# Designing a minibinder for a Planctomycetota HEPN domain-containing protein

The target is a HEPN domain-containing protein from Planctomycetota, or possibly one domain of it: MHKDLIDLARTLAGIDQRKPRQASLRRAVSTAYYAVFHYLVDEVCRVQIGTQNSQKEHRRVLARAFVHTSMKDACSSFAGGTLKATIIRKLPRDANGKYTIPVEIMDLAGTFVELQEKRHLADYDLSERFQKAEVLTLIDQVESHIDQFHSLAISDTRRFFLACLWAYKELKSR

The starting binder has 81 residues: MARDRITLELDPDGETTTVTVTVNRRDPDARARAELQLRRASRHGRPVRLLDEDSDEDDEDGTKTLRYRVDPDPEDARRRR

Backbone model:
């Protein structure tokens, strides 16, 4: 689904060759955000539940638990290393109590936050103007950061980031 | 690749976090970029203070470290009661 949304976002951003309409650019931004959002939801479901047809209803239940602002909170923390102490205690740390955040996680988390903010502007702020080059750059960034994260080997760190996307409030309080 | 790396450690009080950013030593914008990255990630505007810049740390990878203190989240402090 996310690849189709990326392709759609590019089509919308490029639909007017000479004078891009703001409606098309705004829709492209929103579509690119939902590409990242749905990629993350699908990846959480795949890792936490599984991919078997017998698990389909469990994946649907989990997918309904995602809250955009809670995902932003988790992504903000991973993007800049401002994880709460309660979260850091749960990470697989080395003997010195240190934890290094993989760049692939930082990049995707930061892109999610950036796109959620721009999607809000695109949907609700009529005074915001988007430039075609800026929108195409965002779409390329989305695709690149999803691809590099998807290629990141499965690890406890990758699983924990994905768990935080839907359980962040509970994990940070305990 | 010359991407910044972030390492987290808990201070002995179990509340304060030391954030170490490993950067390209030759990058003249590394401090400004690190501070922007830390501020961008902070939801509550937590103060980020530079503790140390090890400009004498030479390794074969051409990196240096910037050490920052990130104060505890006030919400966490309230929960310790």
């Amino acid at each position: 689904m996310h690849k189709d949304l990326i392709d759609l976002a590019r089509t919308l951003a490029g639909i007017d060759q000479r004078k891009p309409r703001q409606a098309s650019l705004r829709r492209a931004v929103s579509t690119a955000y939902y590409a990242v959002f749905h990629y993350l939801v699908d990846e959480v479901c795949r890792v936490q539940i599984g991919t078997q047809n017998s698990q389909k209803e469990h994946r649907r239940v989990l997918a309904r638990a995602f809250v955009h602002t809670s995902m932003k909170d988790a992504c903000s923390s991973f993007a800049g290393g401002t994880l709460k102490a309660t979260i850091i205690r749960k990470l697989p740390r080395d003997a010195n109590g240190k934890y290094t955040i993989p760049v692939e996680i930082m990049d995707l988390a930061g892109t999610f936050v950036e796109l959620q903010e721009k999607r809000h502007l695109a949907d609700y702020d009529l005074s915001e103007r988007f430039q075609k080059a800026e929108v195409l750059t965002l779409i390329d960034q989305v695709e690149s950061h999803i691809d590099q994260f998807h290629s990141l080997a499965i690890s406890d760190t990758r699983r924990f980031f994905l768990a935080c996307l839907w359980a962040y409030k509970e994990l940070k309080s305990r | 690749m010359a991407r910044d790396r972030i390492t987290l450690e808990l201070d002995p009080d179990g509340e304060t976090t030391t954030v170490t950013v490993t950067v390209n030593r030759r990058d003249p914008d590394a401090r400004a970029r690190a501070e922007l990255q830390l501020r961008r990630a902070s939801r509550h505007g937590r103060p980020v203070r530079l503790l140390d810049e090890d400009s004498d740390e030479d390794d074969e990878d051409g990196t240096k470290t910037l050490r920052y203190r990130v104060d505890p989240d006030p919400e966490d402090a309230r929960r310790r009661r």

The site spans the target's Asp73 to Arg89, mostly helix and loop, a strand from Tyr99 to Pro102, and the helix that follows. Every structure here, and the effect of every mutation, is inferred by computation rather than measured. All mutations are in the binder, which begins with no reliably predicted position on the target.

## The first strand and its surroundings

True or false: R5H with S42A weakens predicted binding. False, it becomes far stronger, and this variant is now the running best. The binder settles into a defined position, with His5 of its first strand against target Thr100. Ala42, in its first helix, makes no lasting contact. Histidine may suit the target's strand, or alanine may steady the binder's helix, but the two effects cannot be separated.

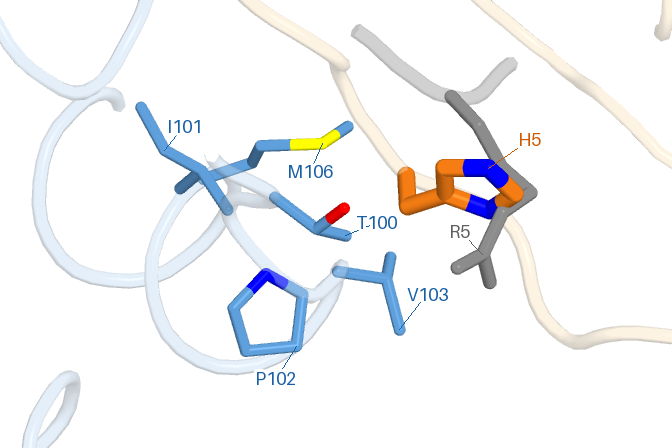
R5H near target Thr100, Ile101 and Pro102, with the old side chain gray, the new one orange and target residues blue. Dashes in these pictures mark polar contacts in a single prediction; the text follows the consensus of the predictions, so the two can differ.

Does predicted binding get worse or better with T7L and T17F? Much worse, and the complex loses its defined arrangement. Thr7, in the first strand, rests on target Lys98, and Thr17, in the second, on target Ile88. Threonine favors strands, and the larger replacements may fit poorly, though either could be responsible.

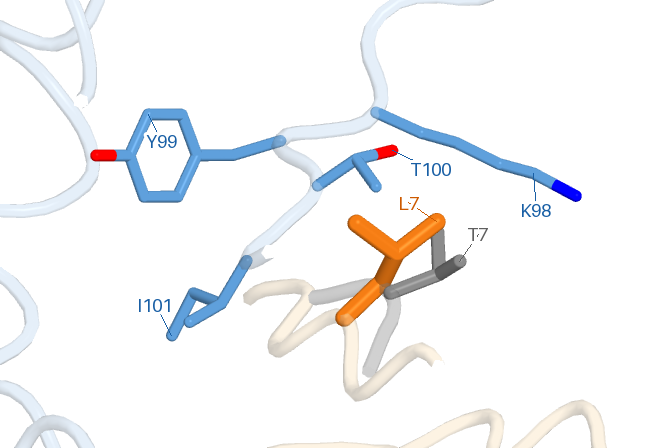
T7L laid onto the earlier design's pose, near target Lys98 and Thr100.

Relative to the running best, is E15F modelled as a tighter or a looser binder? Far looser. Both glutamate and phenylalanine at this loop position only graze target Ala85 and Arg89, so local contacts explain little. Losing a negative charge near Arg89 may matter. Farther off, binder Gln37 and Arg40 change partners.

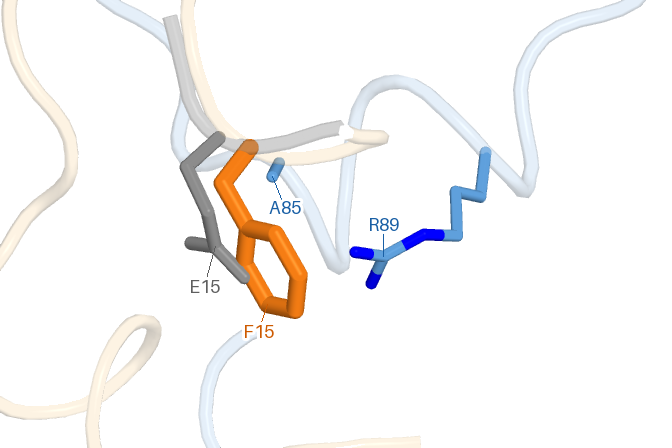
E15F near target Ala85 and Arg89.

## The first helix

Would A41G change the predicted binding? Yes, it weakens. Ala41 sits against target Gly80, whereas glycine instead makes a backbone hydrogen bond to target Thr82. Binder Arg40 gains a salt bridge to target Glu117 but leaves target Ala79 and Gly110. The new polar contacts apparently cannot repay the lost packing and glycine's tendency to loosen a helix.

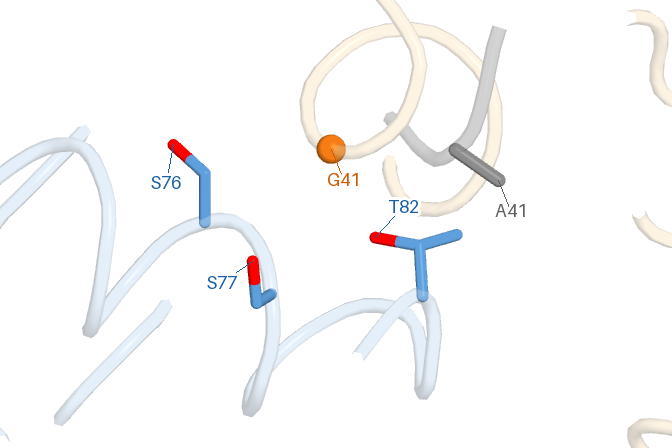
A41G near target Ser76, Ser77 and Thr82, with the old binder laid onto the new pose.

Is L38V tolerated without loss of predicted affinity? No, the loss is large, and the binder no longer docks convincingly. Leu38 has no persistent target contact, so the cause is probably internal: valine is shorter and, being branched next to the backbone, less suited to a helix.

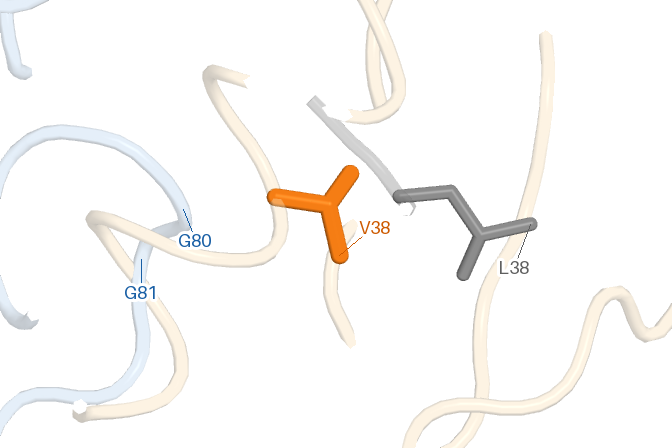
L38V laid onto the earlier design's pose, near target Gly80 and Gly81.

## The strand pairing and nearby contacts

True or false: L8V weakens predicted binding. False, it barely shifts, and leucine stays. Leu8, in the first strand, touches target Gly81, Leu83, Ile88, Tyr99 and Ile101. Of these side-chain contacts valine keeps only Gly81 and Ile88, but the backbone hydrogen bond to Tyr99 survives. That bond and valine's preference for strands may offset its shorter reach.

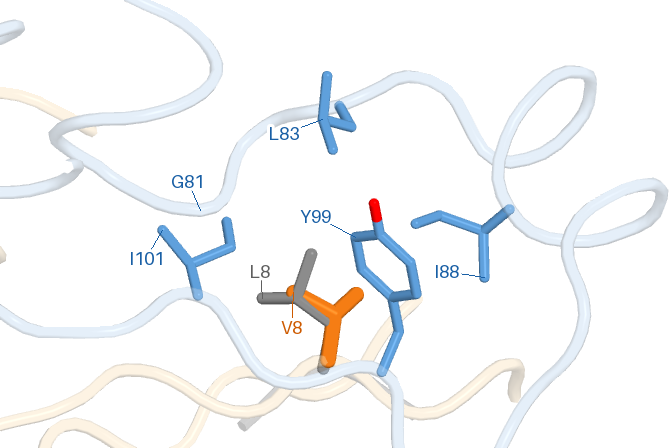
L8V among target Gly81, Leu83, Ile88, Tyr99 and Ile101.

Is binding expected to get worse or better with D11N? Better, and Asn11 joins the running best. Neither residue at this loop position holds a target contact, and binder Leu10 even loses touch with target Ile88. The contacts do not explain the gain, though removing a negative charge might help the loop.

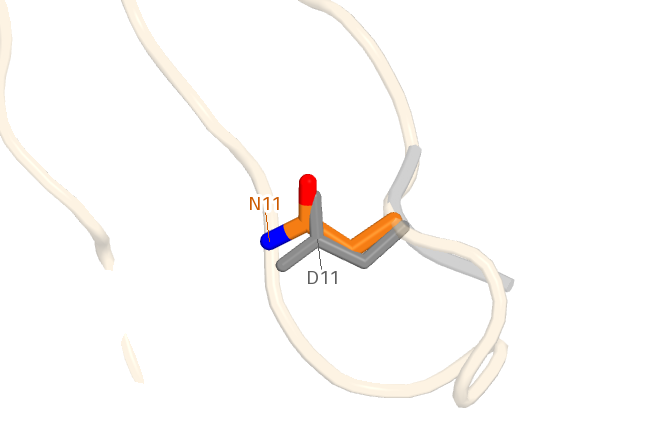
D11N, with no target residue close enough to draw.

Is Q37N predicted to bind more tightly or more loosely than the running best? More loosely. Gln37, in the first helix, lies against target Met106 and hydrogen-bonds to the backbone of target Ala79. Asparagine keeps the packing but loses the bond, probably because its amide sits on a shorter stalk.

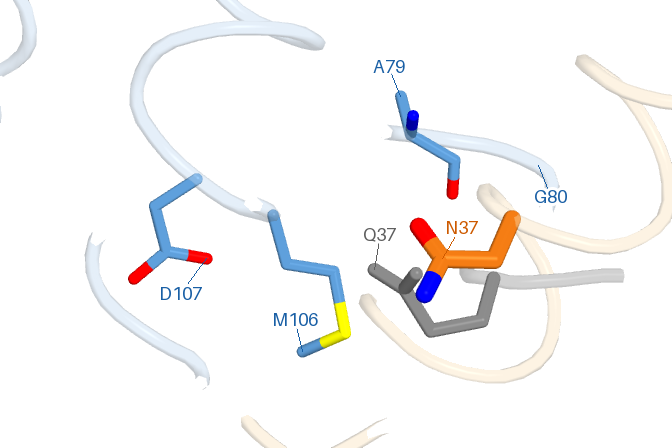
Q37N near target Ala79 and Met106.

Would D4P with T17I make any difference to modelled binding? Yes, it becomes much weaker. Asp4, just before the first strand, forms a backbone hydrogen bond with target Val103. Proline, which has no backbone NH, still touches Val103 but loses that bond. Ile17 contacts target Ile88 as threonine does, while binder Arg40 and Ala41 slip from target Gly110 and Gly80. The broken bond is a plausible cause, but this pair cannot establish it.

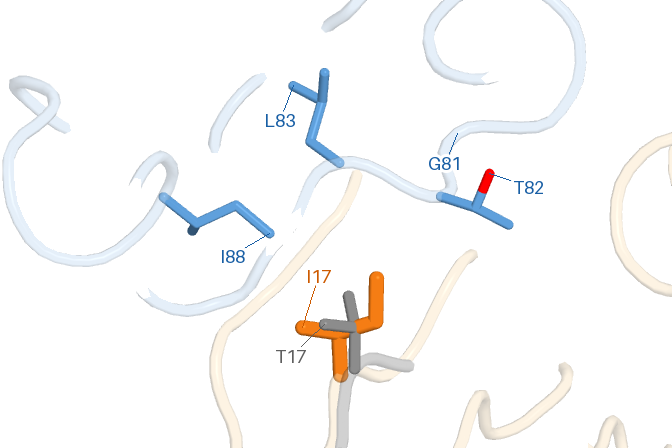
T17I near target Leu83 and Ile88.

Is T17I alone tolerated without loss of computed affinity? No, affinity falls, though less than with the pair, suggesting that proline adds harm of its own. Here Ile17 touches target Ala85 instead of Ile88, so a greasier side chain does not guarantee a better fit.

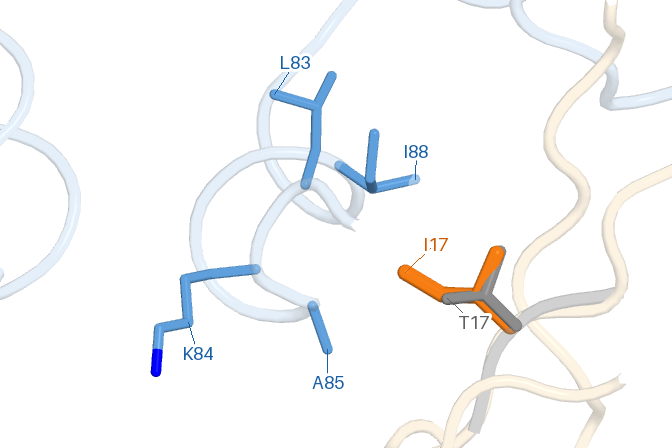
T17I near target Ala85 and Ile88.

True or false: L8V with L38V weakens predicted binding. True, by a wide margin. No dependable complex forms, so Leu8's packing and its bond to target Tyr99 have no clear counterpart. Given the earlier single mutations, L38V is the likely cause.

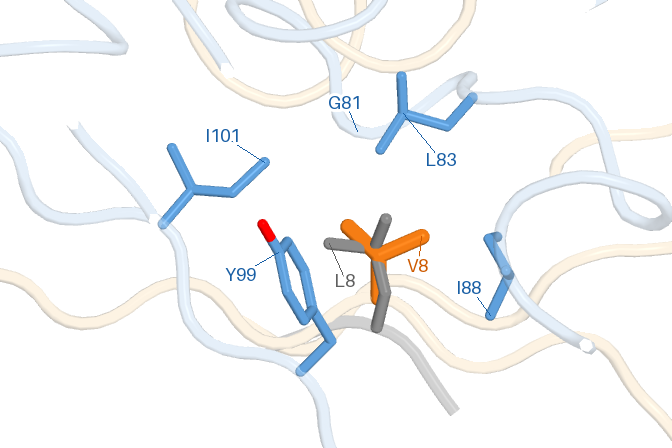
L8V laid onto the earlier design's pose, near target Leu83, Ile88 and Tyr99.

Does L10Q make predicted binding worse or better? Much worse, leaving the binder's placement uncertain. Leu10, in the first strand, lies on target Ala85 and Arg89. An arginine's stalk offers a nonpolar surface, and leucine probably covers this patch better than a polar amide can.

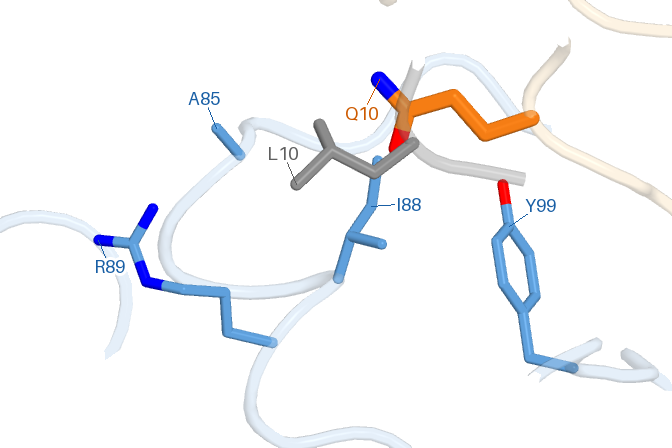
L10Q near target Ala85, Ile88 and Arg89.

## The helix face and the binder's scaffold

With Asn11 in place, is A41G modelled as tighter or looser than the running best? Far looser. Glycine again trades packing on target Gly80 for a backbone bond to target Thr82. Binder Gln37 and Arg40 also lose target Met106 and Ala79, and new contacts by binder Ile6 and Arg40 apparently fail to compensate.

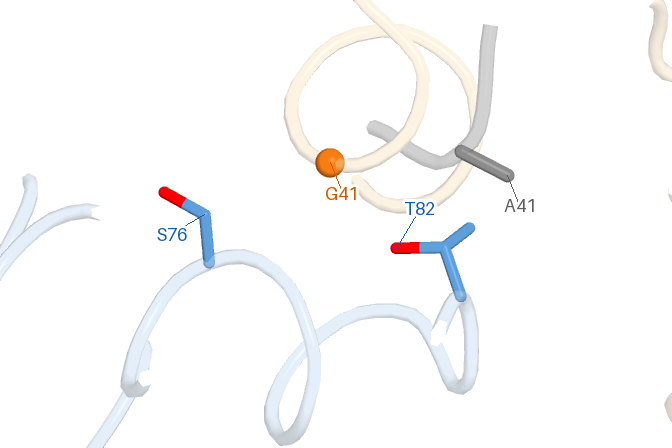
A41G near target Ser76 and Thr82, with the old binder laid onto the new pose.

Would I6H with H44F alter predicted binding? Yes, it weakens greatly, and no clear docking remains. Ile6 pairs its backbone with target Ile101 and nestles against that residue and target Met106. His44, in the first helix, hydrogen-bonds to target Asp73 and Thr82 while touching Ser76 and Ser77. One mutation puts a polar ring on a greasy patch and the other removes hydrogen-bonding groups, so either could account for the loss.

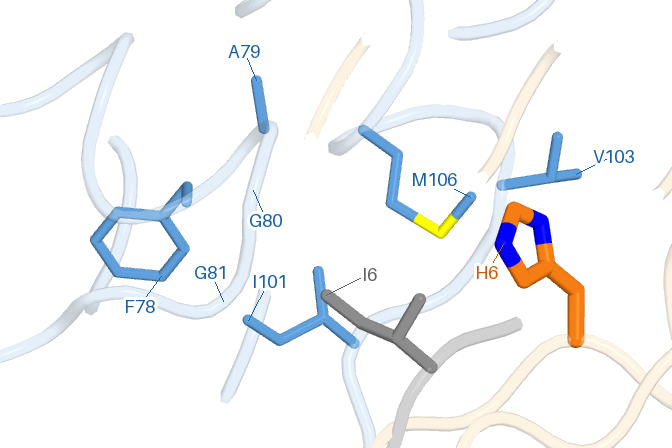
I6H laid onto the earlier design's pose, near target Ile101, Val103 and Met106.

Are D4L and R40A tolerated together without loss of expected affinity? No, it drops sharply, and the binder's position becomes unresolved. Arg40 forms a salt bridge with target Asp107 and lies along target Ala79 and Gly110, roles alanine is too small and uncharged to fill. Leucine could in principle keep Asp4's backbone bond to target Val103, but neither mutation is tested alone.

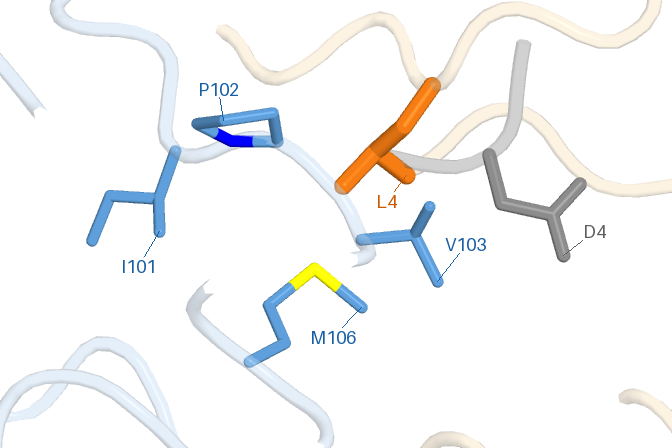
D4L laid onto the earlier design's pose, near target Pro102 and Val103.

True or false: E53Q weakens predicted binding. False, it strengthens, and Gln53 enters the running best. This third-strand position has no lasting target contact with either side chain. Elsewhere, binder Arg40 gains a hydrogen bond to the backbone of target Met106, though the contacts do not show how the mutation brings this about.

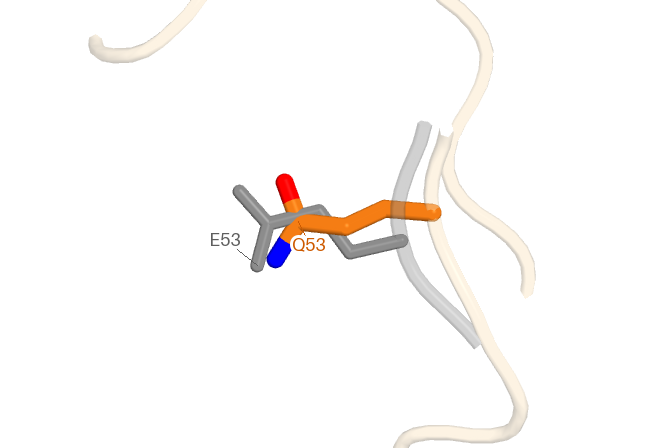
E53Q, with no target residue close enough to draw.

With Gln53 in place, does predicted binding get worse or better with L38V? Much worse. Once again the complex cannot be modelled with confidence, although Leu38 holds no target contact. The repetition supports a role for leucine in the binder's own structure.

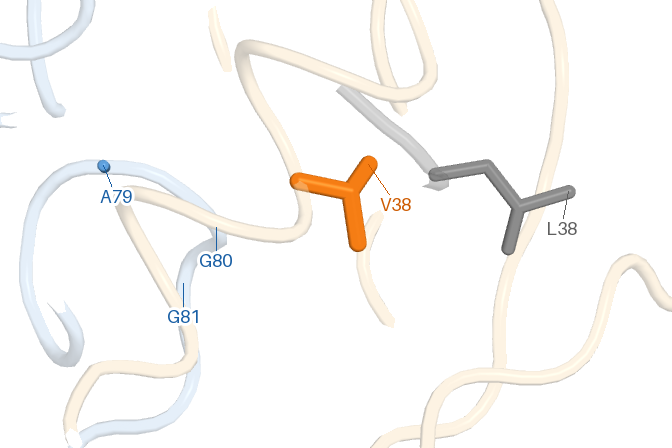
L38V laid onto the earlier design's pose, near target Ala79, Gly80 and Gly81.

## The whole interface

The best design carries R5H, D11N, S42A and E53Q, and is predicted to bind far better than the start, with a confidently modelled interface: MARDHITLELNPDGETTTVTVTVNRRDPDARARAELQLRRAARHGRPVRLLDQDSDEDDEDGTKTLRYRVDPDPEDARRRR

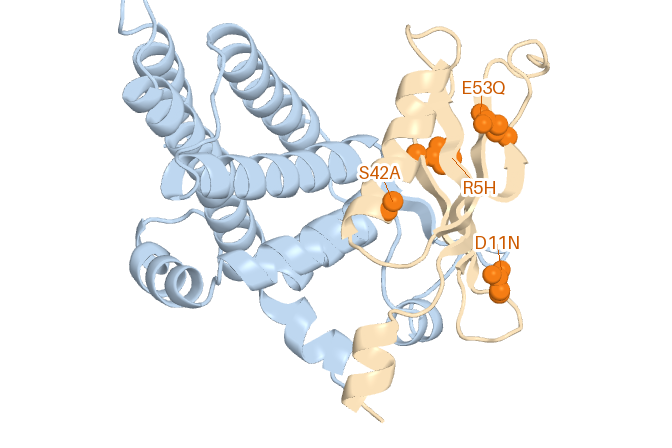
The final complex, with the target pale blue, the binder pale orange and side chains that differ from the start as orange spheres.

The predictions favor a binder that pairs with the target's strand, using the backbone at positions 4, 6 and 8 to bond with target Val103, Ile101 and Tyr99. Nonpolar side chains line this edge: Ile6, leucine or valine at 8, and Leu10 over target Ala85 and Arg89. His5 rests on target Thr100, and threonine is preferred to isoleucine at 17, beside target Ile88.

On the binder's helix, they favor glutamine over asparagine at 37, a small alanine at 41 against target Gly80, and leucine at 38 behind the interface. Arg40 and His44 supply charge and hydrogen bonds for target Asp107, Asp73 and Thr82, though they are changed only in pairs with other residues. Untested salt bridges join binder Arg3, Arg43 and Asp76 to target Glu104, Glu117 and Lys84.

Away from the target, the predictions prefer neutral amides to acids at 11 and 53. They disfavor glutamine at 10, phenylalanine at 15, valine at 38, glycine at 41 and, less certainly, proline at 4.